User: The target is FlgB, a flagellar basal body rod protein from Planctomycetota, and the binder is a nanobody. Residues are numbered sequentially along each chain.
Target: MSQPLDMVGLLEAGIKAEGLRQQAIASNIANIETPGYRRVDVRFEELLAKAMDSGKAADLGDVEPEVFQSESTPVKSNGNDVNMEMEIGEMLKNSFRQTAYVRLLHKKFAQIETAVNTRE
Starting binder: QVQLVETGGGLVQPGGSLKLSCAASGSIFRRFSSGWYRQAPGKQRELVATMYSNGRTNSEDSVKGRFTISRDNAKNTVYLQMNSLKPEDTAVYYCNALISSGGLQPYWGQGTQVTVSS

Backbone model:
Amino acid sequence: MSQPLDMVGLLEAGIKAEGLRQQAIASNIANIETPGYRRVDVRFEELLAKAMDSGKAADLGDVEPEVFQSESTPVKSNGNDVNMEMEIGEMLKNSFRQTAYVRLLHKKFAQIETAVNTRE
Amino acid sequence: QVQLVETGGGLVQPGGSLKLSCAASGSIFRRFSSGWYRQAPGKQRELVATMYSNGRTNSEDSVKGRFTISRDNAKNTVYLQMNSLKPEDTAVYYCNALISSGGLQPYWGQGTQVTVSS
């Protein structure tokens, strides 16, 4: 898929990223005591920023969320790296971003619906 | 049920090469990233290399240029080509994959021993 993302496509990718991030946070919290567990994270906004900085429309069309193990927190003695305070912070950011993407997408669909209805 | 099985470990001389394989079996709804970790005696398991779902790869600094992760999607298999092996690469190597199957979670293989010794 190499077509440039339009604004609707970009917002949909953002919503997908936040849905995946919500699943990752749920897995991390459910496994806070699981020996050897390594936290799961999602990367999207960084990838989007890089594509935007390149100035190439084709780079925007390639942006999709990455789901990975971030290795971003200290590993405890049992091999687990989940930190509840971090996961709560990620949950709050996830909720904010998801709300923002959904509201912007809804506004875009409302604009499209209005244009279609005025063509009668 | 998803299972990951590592193969290809063994004893090799310094400077030698090994290729590890990680075959996934079972019903896979969606696969995201896959990776290789290693655990030396008395140390925590550490990330070695990652293959993202879009085909991008990353290798950690300690093995960059010597280890290469690759995949064969038709076989549901991820590989780790290890070149220029050193005694400090001695460890149990574990394959890892992030798979959605009713929920997103990581799966781990049983590990395969790699020993670099003369």
Every structure and effect discussed here is computed; no experiment has tested any of them.
The first step pairs two replacements. In CDR1, Phe32 packs on the target's Leu20 and Val67. In CDR3, Leu98 packs on the target's Val40, Val67, Phe68 and Gln69. Rate Phe32→Tyr/Leu98→Ile: helps, hurts, or neutral?

Reply: Helps, by prediction, and the pair becomes the template. Both new side chains keep the old packing. Elsewhere, the binder's Tyr52 gains a hydrogen bond to the target's Arg43, while the binder's Tyr37 loses one to Glu71 and Leu104 stops packing on Val67. Tyrosine keeps an aromatic ring and isoleucine stays greasy, which probably suits this patch, but the two effects can't be separated.

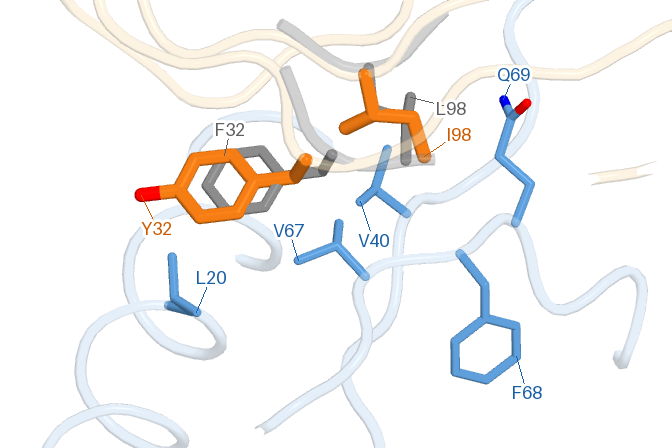
Close-up of Phe32→Tyr/Leu98→Ile, with the old side chains gray, the new ones orange and target residues including Leu20, Val40, Val67 and Phe68 blue. Dashes in these pictures mark polar contacts in a single prediction; the text counts only contacts that most of the models share.

User: Next, two CDR3 neighbors. Gln105 lightly touches the target's Ser27 and Asn31, and Pro106 packs on the target's Tyr37 and Val40. How would Gln105→Ser/Pro106→Leu change the binder's engagement with the target?

Reply: It is predicted to weaken engagement severely, so the template stays as it was. The model finds no dependable placement for this variant, leaving no new contacts to read. Leucine is greasy too, so lost greasiness can't be the whole story. Perhaps proline's rigidity matters, though the serine may share the blame.

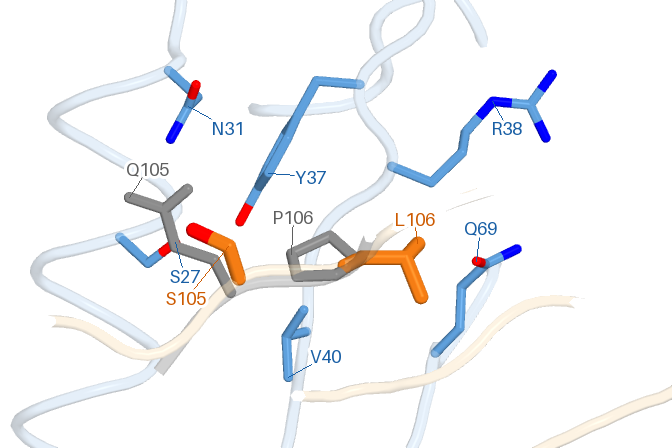
Close-up of Gln105→Ser/Pro106→Leu near the target's Ser27, Asn31, Tyr37 and Val40.

User: Staying in CDR3: Leu104 packs on the target's Gln23 and Ala24, and its backbone hydrogen-bonds to Ser27. Pro106 still sits on Tyr37 and Val40. Explain whether the Leu104→Thr/Pro106→Asp variant gains or loses affinity for the target compared with the template.

Reply: It loses affinity, by a large predicted margin, and is not carried forward. The binder is modelled in a different place: Thr104 hydrogen-bonds to the target's Asp6 and packs on Val8, while Asp106 packs on Ile112. The likely reason is that both replacements put polar or charged groups where greasy ones had been packing. Which one matters more is unclear.

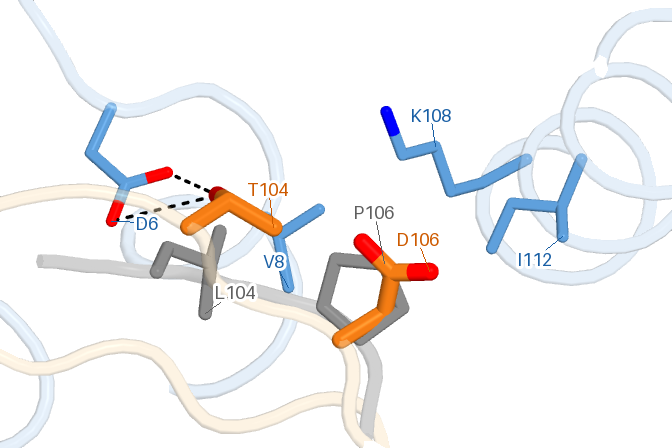
Close-up of Leu104→Thr/Pro106→Asp, with the old binder laid onto the new pose, near the target's Asp6, Val8, Lys108 and Ile112.

User: Leu104 comes up again, this time with Ser100, a CDR3 residue that just grazes the target's Gln23. Is Ser100→Asn/Leu104→Arg expected to increase the affinity of the binder for the target?

Reply: No; a large decrease is expected, and the template is unchanged. The modelled placement is too uncertain to give contacts. A long, charged arginine is probably a poor stand-in for a leucine that packs against Ala24, though the asparagine was changed at the same time.

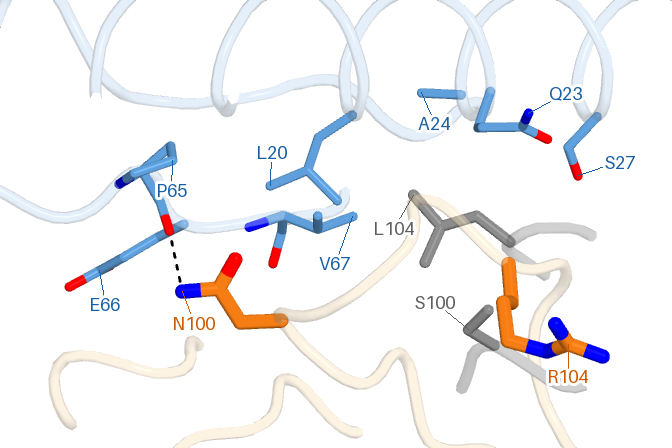
Close-up of Ser100→Asn/Leu104→Arg near the target's Leu20, Gln23, Ala24 and Ser27.

User: Over to CDR2. Tyr52 hydrogen-bonds to the target's Arg43 and packs on Glu66. hey, Tyr52→Arg: good idea or bad idea for binding?

Reply: Neither, really. Predicted binding holds steady, and the template keeps its tyrosine. The binder shifts: Arg52's side chain hydrogen-bonds to the backbone of the target's Glu64 and still packs on Glu66. The binder's Tyr37 gains contacts with Gln69 and Glu71, but Arg56 loses its salt bridge with Glu66. A plausible reading is that one set of polar contacts is traded for another.

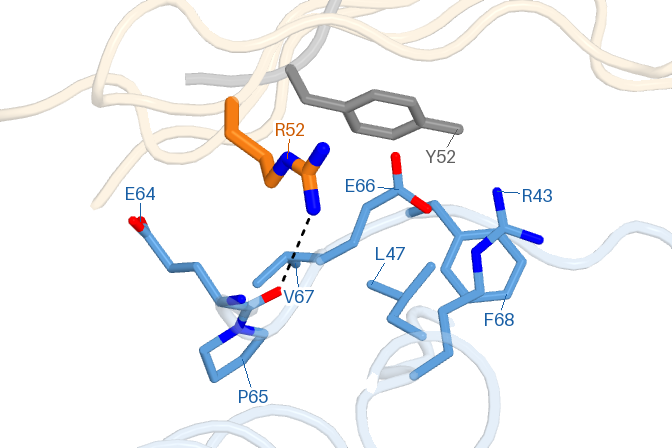
Close-up of Tyr52→Arg near the target's Arg43, Glu64, Glu66 and Phe68.

User: Two places along in CDR2 is Asn54, which has no steady contact with the target. quick q: does Asn54→Ser make the binder bind the target better?

Reply: Yes, predicted binding goes up, and Ser54 joins the template. Its new contacts are faint, just a brush against the target's Glu64 and Glu66. A small polar side chain should sit comfortably beside these acids, but contacts this light don't really explain the gain.

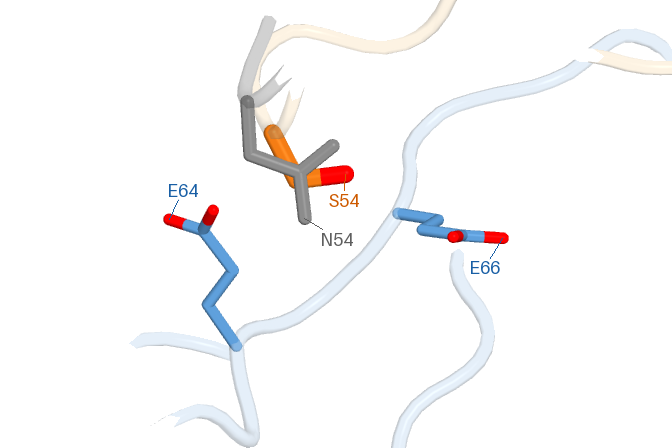
Close-up of Asn54→Ser near the target's Glu64 and Glu66.

User: Back to the far end of CDR3. Gly103 makes no steady contact, and Gln105 now only skims the target's Ser27. Rate Gly103→Gln/Gln105→Leu: helps, hurts, or neutral?

Reply: Helps, according to the model, and both replacements enter the template. Gln103 lightly touches the target's Ser27, and Leu105 reaches Ser27, Asn31 and Tyr37, also lightly. Away from the edits, Arg56 gains packing on Glu66. Leucine may add some greasy surface near the target's Tyr37, but the pair was only tried together.

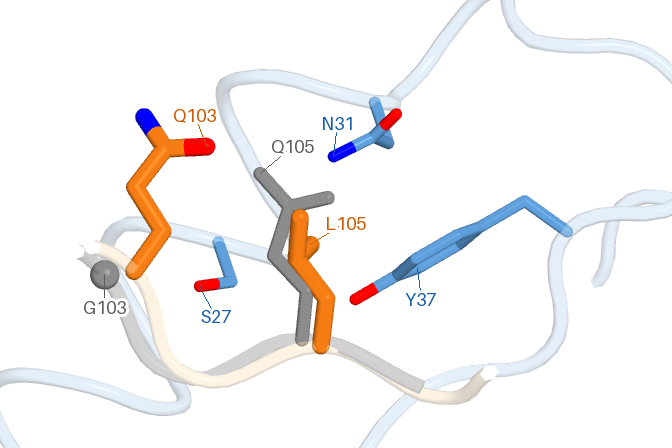
Close-up of Gly103→Gln/Gln105→Leu near the target's Ser27, Asn31 and Tyr37.

User: Pro106 now packs on the target's Tyr37, Val40 and Gln69. How would Pro106→Tyr alone change the binder's engagement with the target?

Reply: It is predicted to weaken engagement greatly, so proline stays in the template. Yet Tyr106 keeps all that packing and adds side-chain hydrogen bonds to Gln69 and to the backbone of the target's Arg38. Meanwhile Leu104's backbone loses its bond to Ser27, and Arg56 loses its packing on Glu66. Tyrosine's bulk may disturb its neighbors, but the contacts don't account for so large a drop.

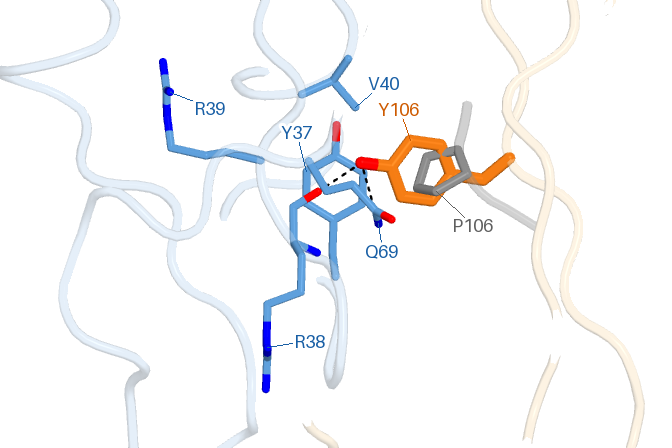
Close-up of Pro106→Tyr near the target's Tyr37, Arg38, Val40 and Gln69.

User: This step joins CDR2 and CDR3. Tyr52 hydrogen-bonds to the target's Arg43 and packs on Glu66; Asn96 hydrogen-bonds to Gln69. Explain whether the Tyr52→Pro/Asn96→Glu variant gains or loses affinity for the target compared with the template.

Reply: It loses affinity, with a large drop predicted, and is dropped. No trustworthy placement comes out of the model. Proline's side chain can't hydrogen-bond to Arg43, and glutamate brings a negative charge to Asn96's place. Either could be harmful; the pair doesn't say which.

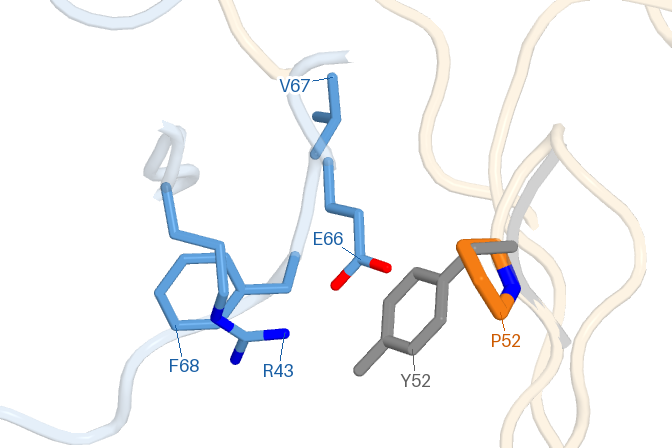
Close-up of Tyr52→Pro, laid onto the earlier design's pose, near the target's Arg43, Glu66, Val67 and Phe68.

User: Arg56 in CDR2 forms a salt bridge with the target's Glu66 and packs on it, despite the like charge of Arg43 nearby. Asn96 still hydrogen-bonds to Gln69. Is Arg56→Ile/Asn96→Gln expected to increase the affinity of the binder for the target?

Reply: No; a large decrease is expected, and the template stands. Again, the predicted placement is too unsure to read contacts from. Isoleucine has no charge with which to pair with Glu66, a likely part of the loss. The longer glutamine may contribute as well.

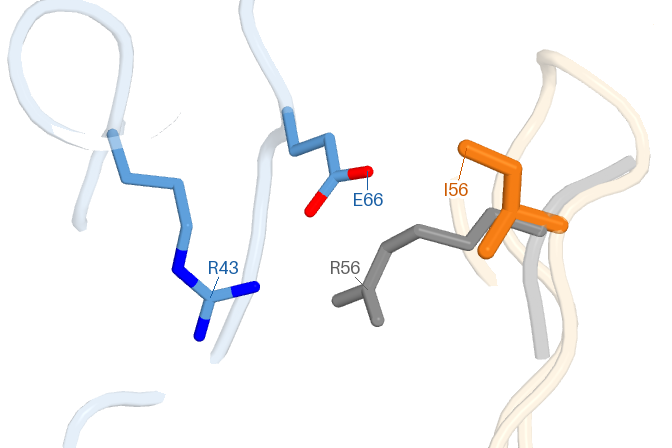
Close-up of Arg56→Ile, laid onto the earlier design's pose, near the target's Arg43 and Glu66.

User: Ser53 in CDR2 lightly touches the target's Glu64, and Ile98 in CDR3 packs on Val40, Val67 and Phe68. hey, Ser53→Thr/Ile98→Phe: good idea or bad idea for binding?

Reply: Bad idea; predicted binding drops sharply, and neither replacement is kept. The model can't place the variant with confidence. Phenylalanine is greasy but larger than isoleucine, so it may not fit the same space. The threonine can't be ruled out as a cause.

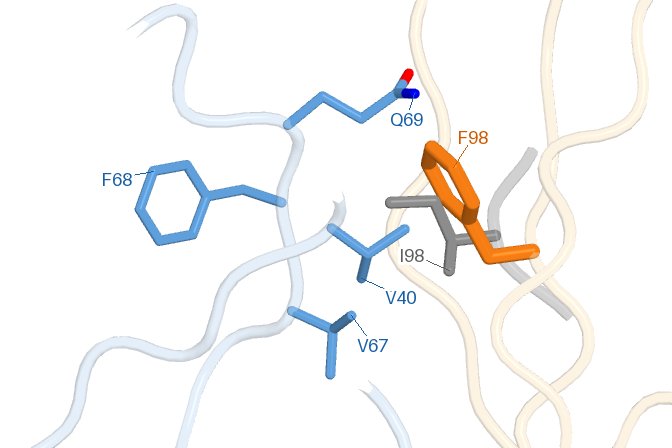
Close-up of Ile98→Phe, laid onto the earlier design's pose, near the target's Val40, Val67, Phe68 and Gln69.

User: Here Arg56, paired with the target's Glu66, changes along with Leu104, which packs on Gln23 and Ala24 and bonds to Ser27 through its backbone. quick q: does Arg56→Lys/Leu104→Arg make the binder bind the target better?

Reply: No, it is predicted to bind far worse, and the template holds. There is no reliable placement to inspect. Lysine keeps the positive charge at 56, so the charged side chain replacing greasy Leu104 is the more natural suspect, though this step can't prove it.

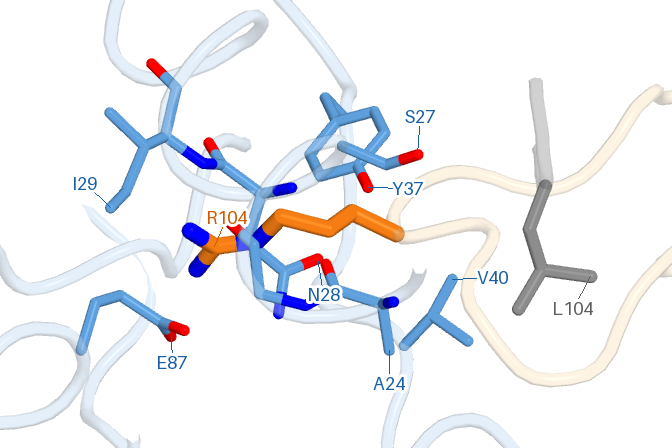
Close-up of Leu104→Arg, laid onto the earlier design's pose, near the target's Ala24, Ser27, Tyr37 and Val40.

User: Tyr52, with its hydrogen bond to the target's Arg43 and packing on Glu66, is paired with Ser100, which grazes Gln23. Rate Tyr52→Leu/Ser100→Gly: helps, hurts, or neutral?

Reply: Hurts, by prediction, though less drastically than the previous step, and the template is kept. Leu52 packs on the target's Glu64 and Glu66, while Gly100 touches nothing steadily. The binder shifts, and Arg56 loses both its salt bridge and its packing with Glu66. New contacts from the binder's Tyr37 to Gln69 and from Arg45 to Glu71 don't make up for it. Leucine's inability to hydrogen-bond may be part of the problem.

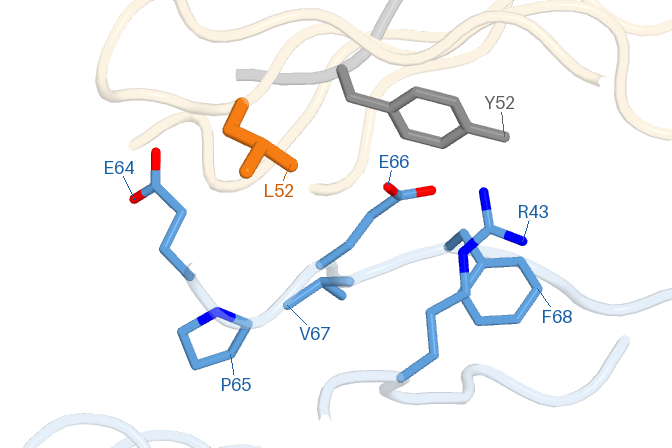
Close-up of Tyr52→Leu near the target's Arg43, Glu64, Glu66 and Phe68.

User: CDR1 again: Tyr32 packs on the target's Leu20 and Val67. How would Tyr32→Lys change the binder's engagement with the target?

Reply: It is predicted to weaken engagement, plainly but not severely, so Tyr32 remains in the template. Lys32 still packs on both residues. Ser100 even gains a hydrogen bond to Gln23, and Leu104 adds packing on Leu20 and Val40. Swapping an aromatic ring for a charged chain on a greasy patch is the likely cost.

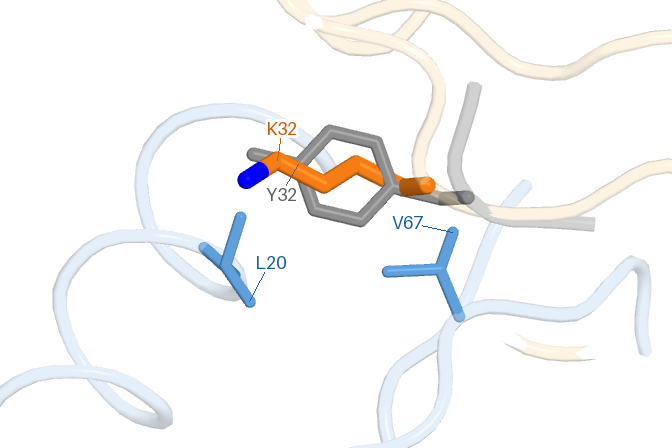
Close-up of Tyr32→Lys near the target's Leu20 and Val67.

User: Now Leu104 changes by itself. It packs on the target's Gln23 and Ala24, with a backbone hydrogen bond to Ser27. Explain whether the Leu104→Val variant gains or loses affinity for the target compared with the template.

Reply: It loses affinity, and the predicted loss is large; leucine stays. Val104 keeps the packing and the backbone bond and even adds Val40, while Arg56 loses its packing on Glu66. Valine is smaller, so it may fill the site less well, but the listed contacts alone wouldn't foretell such a fall.

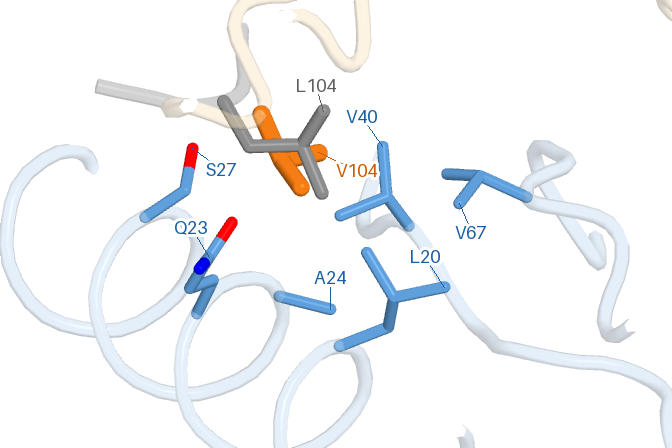
Close-up of Leu104→Val near the target's Gln23, Ala24, Ser27 and Val40.

User: Ser100 also gets a step alone; it only grazes the target's Gln23. Is Ser100→Gln expected to increase the affinity of the binder for the target?

Reply: No; no real change is expected, and the template keeps serine. Gln100 makes the same faint contact with Gln23. One polar side chain replaces another at a spot that seems to carry little of the binding.

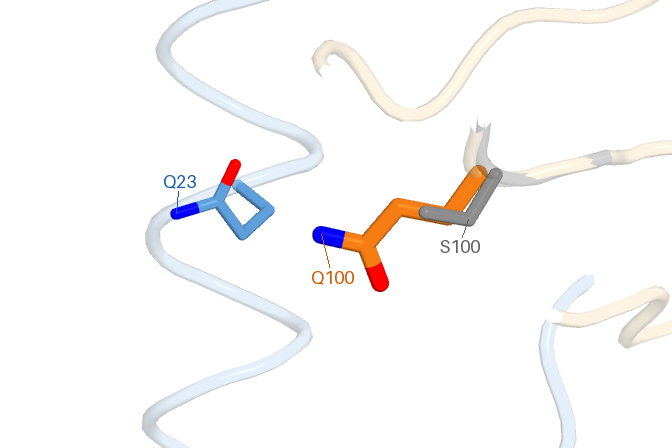
Close-up of Ser100→Gln near the target's Gln23.

User: One more pair: Tyr52, on the target's Arg43 and Glu66, and Leu105, lightly touching Ser27, Asn31 and Tyr37. hey, Tyr52→Asn/Leu105→Thr: good idea or bad idea for binding?

Reply: Bad idea; predicted binding drops, and the template is retained. Asn52 hydrogen-bonds to the target's Glu64, but Thr105 has no steady contact. The binder shifts, gaining polar contacts through Tyr37, Arg45 and Thr50, while Tyr32 stops packing on Val67 and Arg56 on Glu66. Lost greasy and aromatic surface is a reasonable guess at the cause, with the two replacements' shares unknown.

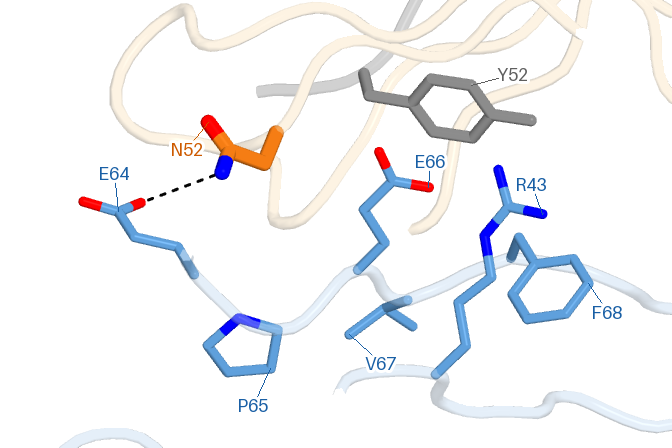
Close-up of Tyr52→Asn near the target's Arg43, Glu64, Glu66 and Phe68.

User: So which design finishes on top?

Reply: The template as it stood after Gly103→Gln/Gln105→Leu. It also carries Phe32→Tyr, Leu98→Ile and Asn54→Ser, and is predicted to bind far better than the starting binder.
Final binder: QVQLVETGGGLVQPGGSLKLSCAASGSIFRRYSSGWYRQAPGKQRELVATMYSSGRTNSEDSVKGRFTISRDNAKNTVYLQMNSLKPEDTAVYYCNAIISSGQLLPYWGQGTQVTVSS

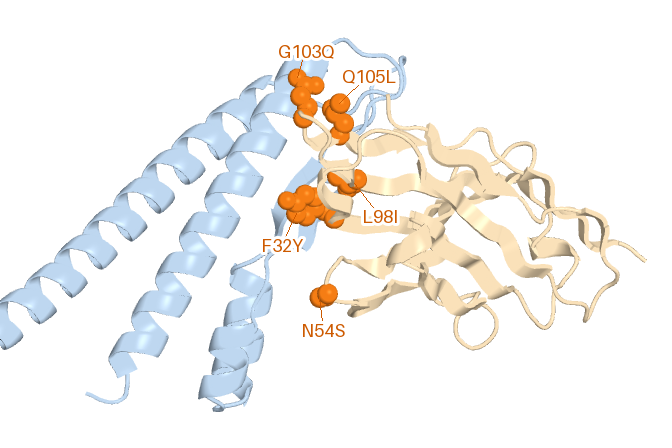
The whole final complex, with the target pale blue, the binder pale orange and the side chains that differ from the start shown as orange spheres.

User: What does this target want from a binder, then?

Reply: The predictions favor a greasy CDR3 center with polar and charged contacts beside it.

Position 104 wants leucine, over the target's Gln23 and Ala24. Even valine alone costs a lot, and threonine and arginine appear only in failing pairs. Position 106 wants proline: tyrosine alone fails badly despite extra hydrogen bonds, and leucine and aspartate fail in pairs. So more contacts don't guarantee a better prediction.

Position 98, facing Val40, Val67 and Phe68, seems to suit isoleucine; phenylalanine is doubtful, having failed alongside another change. Position 32 favors an aromatic side chain on Leu20 and Val67, and lysine is best avoided.

In CDR2, keep Arg56 opposite the target's Glu66. Keep Asn96 in CDR3, by Gln69, too. Both cases rest on paired changes, so they are less certain. At 52, tyrosine and arginine score alike, while proline, leucine and asparagine did poorly in pairs.

The edges are more forgiving. Serine at 54 is favored, 100 accepts serine or glutamine, and glutamine at 103 with leucine at 105 helps as a pair.